Fitting a nanobody to a Staphylococcus DUF5082 protein

A lone tyrosine stood out in this binding site, the only aromatic residue on a largely helical surface crowded with charges. The target was a DUF5082 domain-containing protein from Staphylococcus, possibly one domain of it, and the binder was a nanobody.

Target sequence: MANKAELRRRRAEYTSPKTSKEKELKGLESDKRRLEKAIKSAKEIKDDFDSENKRYSGIRIEKDEWSGETKNKADDKKDDLDEAISDYGDKYDEAIDQMNSDLEKLETKIEGVETDISELSSRIDSINRQLAAD

Starting nanobody: EVQLVESGGGLVQAGGSLRLSCVASGIISSKNFLAWYRQPPGNERDWVATIGTRIAFYADSVKGRFTVSRDNAKNTLYLQMNSLEPEDTATYYCWDEDLDIWGQGTLVTVSS

The predicted pose of the binder on its target:
Amino acid sequence: MANKAELRRRRAEYTSPKTSKEKELKGLESDKRRLEKAIKSAKEIKDDFDSENKRYSGIRIEKDEWSGETKNKADDKKDDLDEAISDYGDKYDEAIDQMNSDLEKLETKIEGVETDISELSSRIDSINRQLAAD
Amino acid sequence: EVQLVESGGGLVQAGGSLRLSCVASGIISSKNFLAWYRQPPGNERDWVATIGTRIAFYADSVKGRFTVSRDNAKNTLYLQMNSLEPEDTATYYCWDEDLDIWGQGTLVTVSS
């Protein structure tokens, strides 16, 4: 009688946090899906950016009659723009890398919560077997 | 054979703190559930706290005041007891749920 009462107390003690962890897991999985969508969208935007940059890089001023100071100023402005475009692309890649790092951390947390749920489930199953014995 | 030895008990005034330790004589799996129970004078043994691999559970009477922790490298279980009340007076035992082994107990007396 006392053994069975203690077993039921422990089962209830493990069931409550298991339910709480299952709720937490659903929230984390939703967060993961949102982050995955954000990463996918960011990569698509970067792919479009890279494609337009390739088209821009193919544009040249083809005037043999243009020379001197006016062409030099145009070349200087294009160099400044090229540098700005490259810097923007690099910073955007860094942001995507940060999002992937955040995803890895989130996946690790999900794995931890899943392990907690499995551990509690195994304990509850063991208790149920003990309660059913004799 | 693994043995559990509690220490850190003693006399403390109400509102005070104590930290109990439970040291295993051998290696205990980090996956074992470890627990603290207490037996007040003349009463049955009551559950206090349990710690698994990562999660800890507490009896309602000690939530917010007691913290259970483990150091697997030292094969040691701890119970930090804060805001102690005279009702916390008991012999405190550690228990390995998986091996079903108990320590000998350490007495905690909380004076008003």
């Amino acid at each position: 009688m006392a053994n069975k009462a203690e077993l039921r107390r422990r089962r209830a003690e493990y069931t409550s946090p298991k339910t709480s962890k299952e709720k937490e897991l659903k929230g984390l999985e939703s967060d993961k899906r949102r982050l995955e969508k954000a990463i996918k969208s960011a990569k698509e935007i970067k792919d479009d950016f890279d494609s337009e940059n390739k088209r821009y890089s193919g544009i040249r001023i083809e005037k043999d009659e243009w020379s001197g100071e006016t062409k030099n100023k145009a070349d200087d402005k294009k160099d400044d723009l090229d540098e700005a475009i490259s810097d923007y692309g690099d910073k955007y890649d860094e942001a995507i890398d940060q999002m992937n790092s955040d995803l890895e951390k989130l996946e690790t947390k999900i794995e931890g919560v899943e392990t907690d749920i499995s551990e509690l489930s195994s304990r509850i199953d063991s208790i149920n077997r003990q309660l059913a014995a004799d | 054979e693994v043995q559990l030895v509690e220490s850190g008990g003693g006399l403390v005034q109400a509102g005070g703190s104590l930290r109990l330790s439970c040291v295993a004589s051998g290696i205990i799996s980090s996956k074992n559930f470890l627990a603290w129970y207490r037996q007040p004078p003349g009463n049955e043994r009551d559950w206090v706290a349990t710690i698994g691999t990562r999660i800890a559970f507490y009896a309602d009477s000690v939530k917010g005041r007691f913290t259970v922790s483990r150091d697997n490298a030292k094969n040691t279980l701890y119970l930090q007891m804060n805001s102690l009340e005279p009702e916390d007076t008991a012999t405190y035992y550690c228990w390995d749920e998986d091996l079903d082994i108990w320590g000998q107990g350490t007495l905690v007396t909380v004076s008003s």

All structures and binding effects here were computed, and none was measured. Numbering runs sequentially along each chain and follows no antibody scheme. Mutations were always in the binder.

That tyrosine, target Y14, initially met binder F33 from the CDR1 loop, F57 from CDR2 and E97 from CDR3. Around it, CDR2 faced the target's acidic D116 and E119, while CDR3 faced its basic R10 and R123.

Round 1 combined K31->Y, I55->N and E97->F. The backbone of K31 in CDR1 had hydrogen-bonded to target R123, and I55 in CDR2 had rested against target D116 and L120. E97 had formed salt bridges with target R10 and R123 and a hydrogen bond with Y14. The trio was evaluated for binding, and the predicted call was strongly unfavorable. No reliable binding arrangement emerged, so the damage could not be traced to any one mutation.

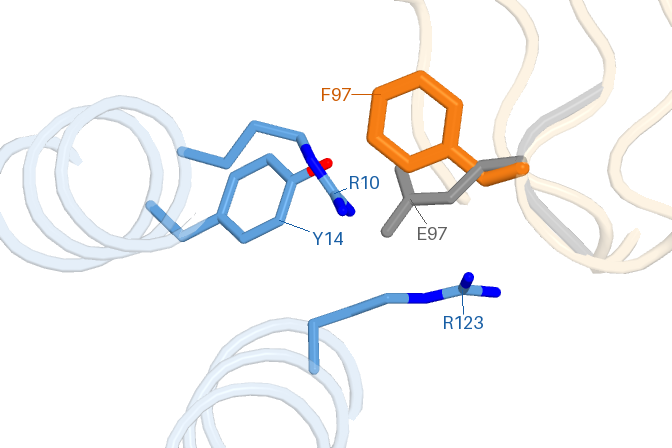
E97->F overlaid on the earlier pose near target R10, Y14 and R123, with the old side chain gray, the new one orange and target residues blue. Only one of the repeated predictions is pictured each time, with dashes for its possible hydrogen bonds; only those that persist from model to model count as bonds in the text.

Round 2 made T53->V in CDR2, where threonine had hydrogen-bonded to target E119. This was expected to weaken binding. Valine lay against E119 and bonded to it through the backbone. The two side chains are similar in size, suggesting that the carboxylate preferred a hydroxyl neighbor to a methyl.

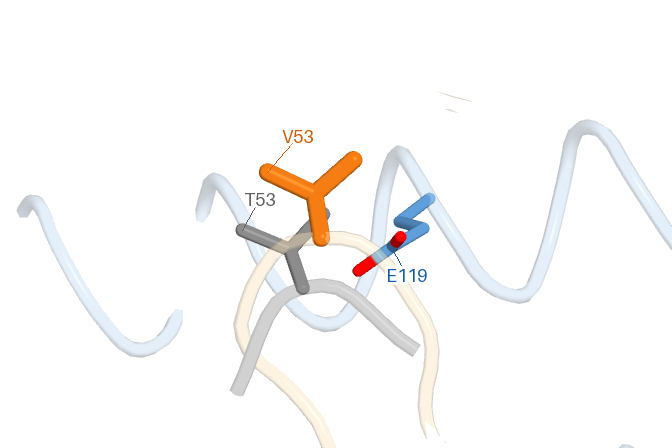
T53->V beside target E119.

Round 3 tried N32->Q, lengthening a CDR1 residue that had only grazed target R123. The bottom line was far poorer predicted binding. The variant could not be placed with confidence, and so faint an original contact did not explain the loss.

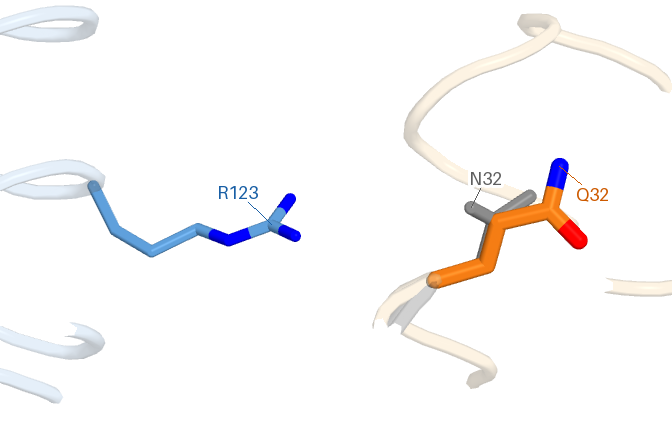
N32->Q overlaid on the earlier pose near target R123.

Round 4 made E97->P, replacing the CDR3 partner of target R10, Y14 and R123. Afterward, the modelled affinity was much lower, and the complex was uncertain. Proline has no charge and restricts the backbone, and either could have mattered.

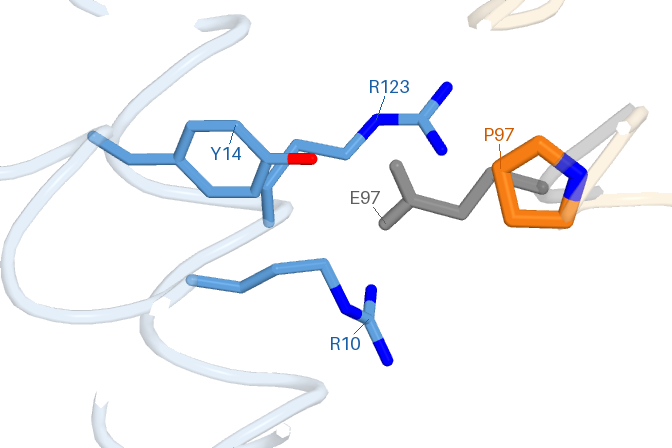
E97->P overlaid on the earlier pose near target R10, Y14 and R123.

Round 5 combined K31->L, F33->W and E97->D. K31 and E97 had both engaged target R123, and F33 had nestled against target Y14, E119 and R123. Between this variant and the best design so far, neither was predicted to be the better binder, so the starting design stayed. L31 lost the backbone bond, W33 also reached target L120, and D97 kept Y14 and R123 but released R10. Gains and losses may have cancelled.

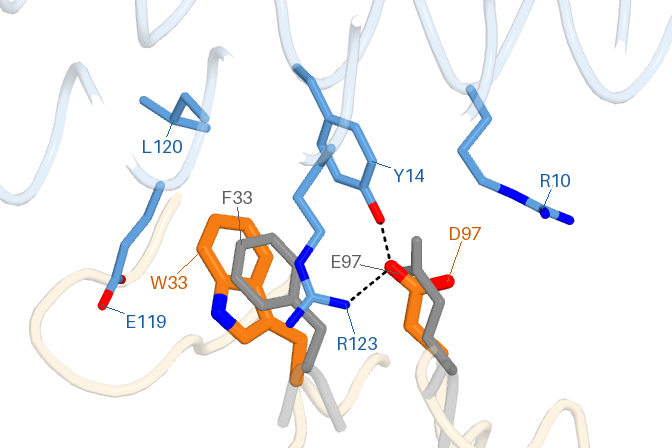
F33->W and E97->D among target R10, Y14, E119, L120 and R123.

Round 6 introduced G52->P in CDR2, where glycine had just brushed target E119. On evaluation, the computed call was unfavorable. There was no dependable structure to inspect, but the loop may have needed glycine's flexibility or small size.

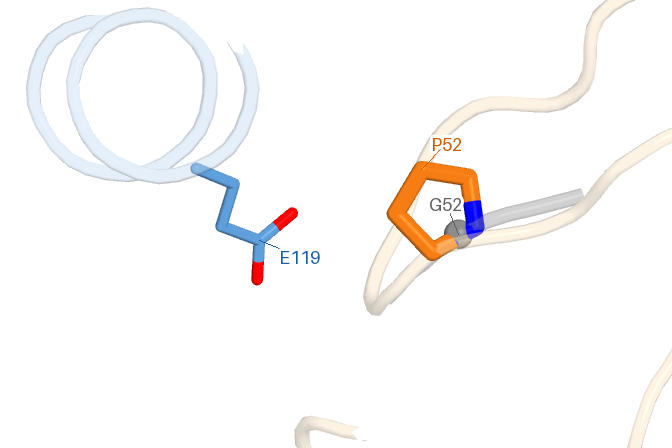
G52->P near target E119.

Round 7 made D98->Q in CDR3, where aspartate had formed a salt bridge with target R123. The mutation was expected to weaken binding. Its geometry remained uncertain, though a neutral amide was probably a poor substitute for an acid opposite arginine.

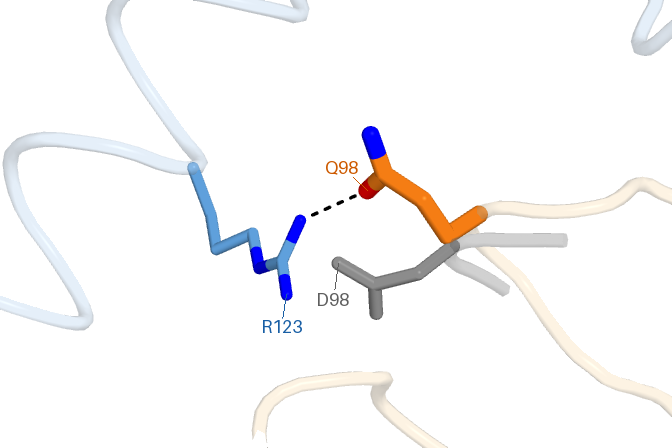
D98->Q near target R123.

Round 8 tested E97->D alone, shortening the acid that had touched target R10, Y14 and R123. The bottom line was improved predicted binding, and this became the best design so far. D97 kept the Y14 hydrogen bond and R123 salt bridge but gave up R10. In the binder's framework, Y37 switched its hydrogen bonding from target E6 and R9 to E13, and W47 left target R9. The shorter acid perhaps let the nanobody settle more comfortably. By inference, the other mutations of round 5 had together offset this benefit.

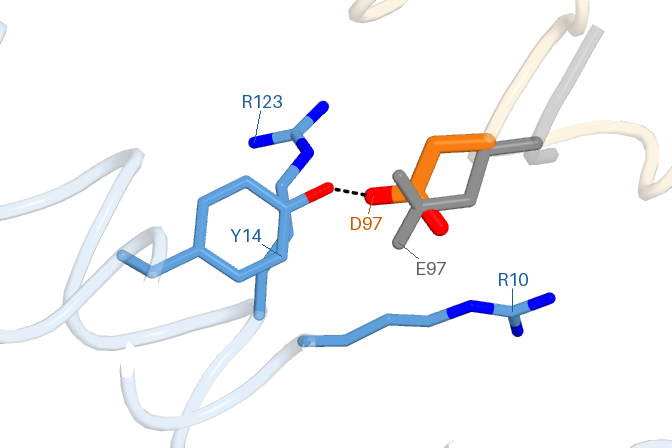
E97->D with target R10, Y14 and R123.

Round 9 added R54->H, F57->I and D100->W. In CDR2, R54 had paired with target D116 and touched G112, close to the like-charged K21, while F57 had covered target Y14, P17 and L120. D100 in CDR3 had scarcely reached target M1. After these mutations, the computed affinity was lower. H54 moved to target T115 and E119, I57 lost L120, W100 found A2 and L7, and binder D97 gained a bridge to target R10. Losing the D116 salt bridge and the aromatic cover may have outweighed the new contacts.

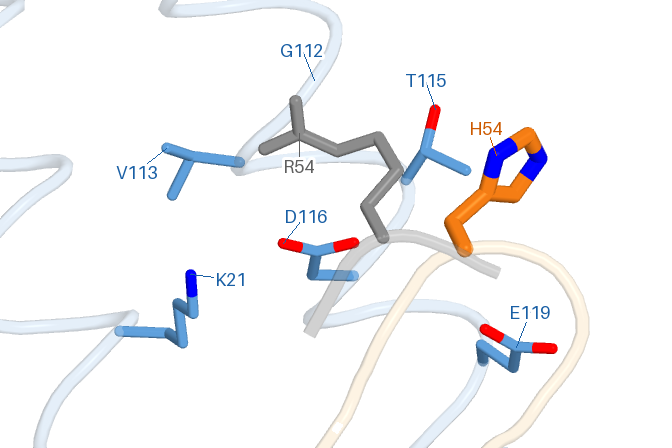
R54->H near target K21, G112, T115, D116 and E119.

Round 10 made I55->N alone, where isoleucine had leaned on target D116 and L120. Of the two designs, the best design so far was predicted to be much the better binder. The variant had no trustworthy placement, but lost hydrophobic contact with L120 was a plausible cause.

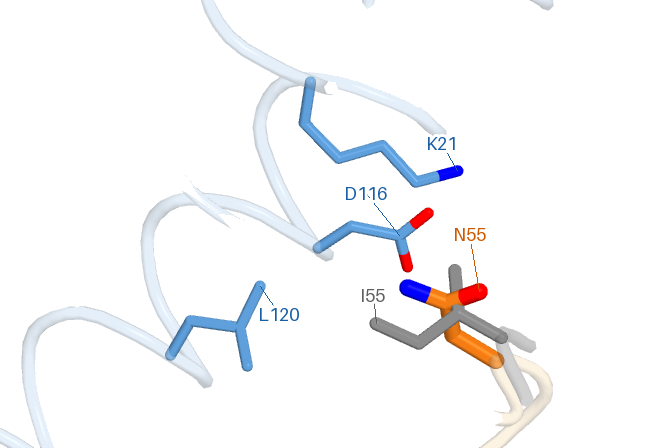
I55->N near target K21, D116 and L120.

Round 11 combined F33->W, I55->N and F57->Y. All the old residues had touched target L120, with both rings also on Y14 and I55 also on D116. The set was evaluated, and the predicted call was favorable, making it the best design so far. W33 and Y57 kept their predecessors' partners, and N55 hydrogen-bonded to target D116. Binder Y37 traded target E13 for E6 and R10, while binder K31 and D97 lost their hydrogen bonds to target R123 and Y14, respectively.

Since I55->N had fared badly alone, its effect evidently depended on its neighbors. The larger rings may have covered L120 well enough to free position 55 for a polar role, though neither ring change was tested by itself.

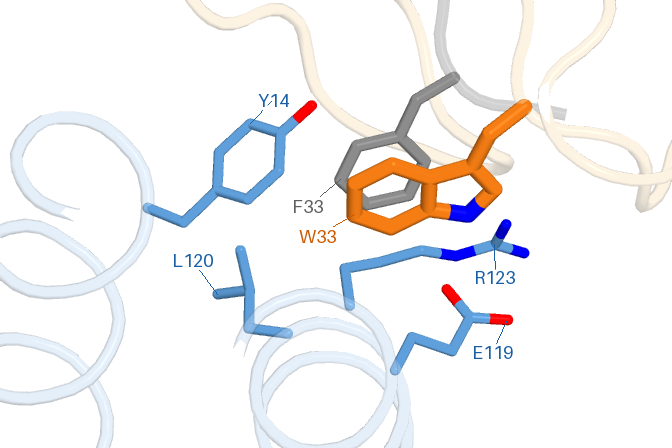
F33->W among target Y14, E119, L120 and R123.

Round 12 tried R54->K, Y57->M and W95->Y. R54 had bridged to target D116, Y57 had lain over target Y14, P17 and L120, and W95 in CDR3 had pressed against target R10. Together the mutations were expected to weaken binding greatly. No convincing complex formed in the model. Reduced aromatic surface or lysine's shorter reach could have contributed.

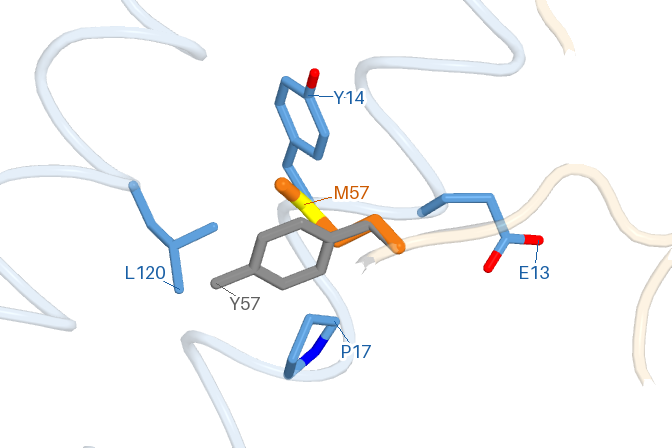
Y57->M overlaid on the earlier pose near target E13, Y14, P17 and L120.

Round 13 combined R54->L, Y57->F and D98->E, altering the partners of target D116, the Y14 patch and R123, respectively. The bottom line was much poorer predicted binding, with no reliable view of the contacts. Leucine could not have kept the D116 salt bridge, but its share of the loss was unknown.

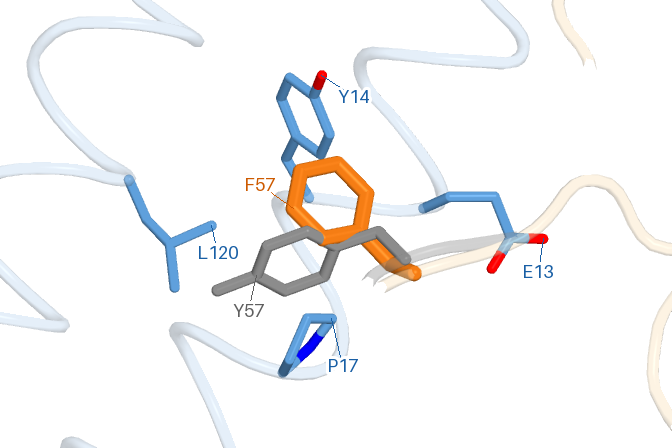
Y57->F overlaid on the earlier pose near target E13, Y14, P17 and L120.

Round 14 made K31->E, Y57->F and D97->E. K31 had only skimmed target R123, Y57 had covered the Y14 patch, and D97 had paired with R123. Afterward, the modelled affinity was far lower. The contacts were essentially unchanged and did not explain this, although the result agreed with the earlier preference for aspartate at binder position 97.

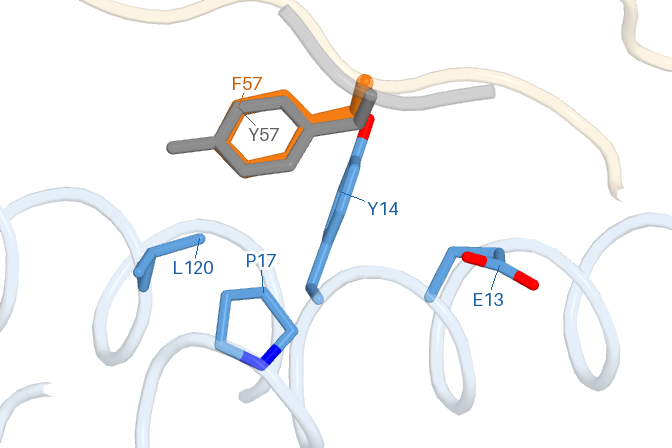
Y57->F with target E13, Y14, P17 and L120.

Round 15 combined K31->Y, T50->F and Y58->Q. In CDR2, T50 had touched and hydrogen-bonded to target Y14, whereas K31 and Y58 had made only glancing contact with target R123 and E13, respectively. Of the two designs, the predicted better binder was the best design so far, by a wide margin. The variant's placement was unresolved. Phenylalanine could not keep threonine's hydrogen bond and may have crowded Y14, but it was not tested alone.

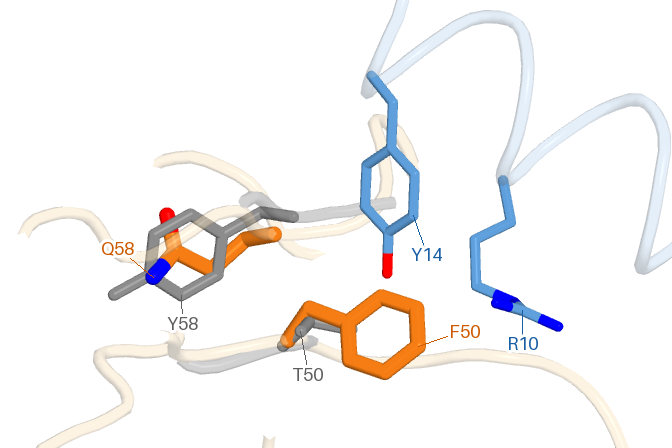
T50->F and Y58->Q overlaid on the earlier pose near target R10 and Y14.

The overall best was the round 11 design, carrying F33->W, I55->N, F57->Y and E97->D. It was predicted to bind far better than the start, with moderate confidence in its modelled interface.

Final nanobody: EVQLVESGGGLVQAGGSLRLSCVASGIISSKNWLAWYRQPPGNERDWVATIGTRNAYYADSVKGRFTVSRDNAKNTLYLQMNSLEPEDTATYYCWDDDLDIWGQGTLVTVSS

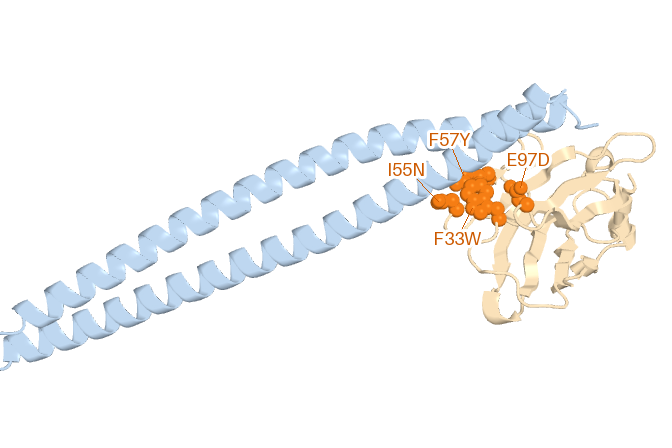
The final complex, with the target pale blue, the binder pale orange and side chains that differ from the start as orange spheres.

For this target, the predictions favored an aromatic center with polar and charged partners around it. Binder W33 and Y57 covered target Y14 and L120, with the small T50 bonding to Y14. Binder D97 and D98 answered target R123, with the shorter acid preferred at 97. On the target's acidic side, binder T53 bonded to E119, and binder R54 and N55 engaged D116. Binder Y37, W47 and W95 added contacts around target R10, though their individual worth was not established.

The predictions argued against removing the CDR3 acids at 97 and 98, placing proline at 52 or 97, lengthening N32 or taking the hydroxyl from T53. Combinations that replaced R54 or put a nonaromatic residue at 57 also fared poorly. Asparagine at 55 was favored only in the company of W33 and Y57.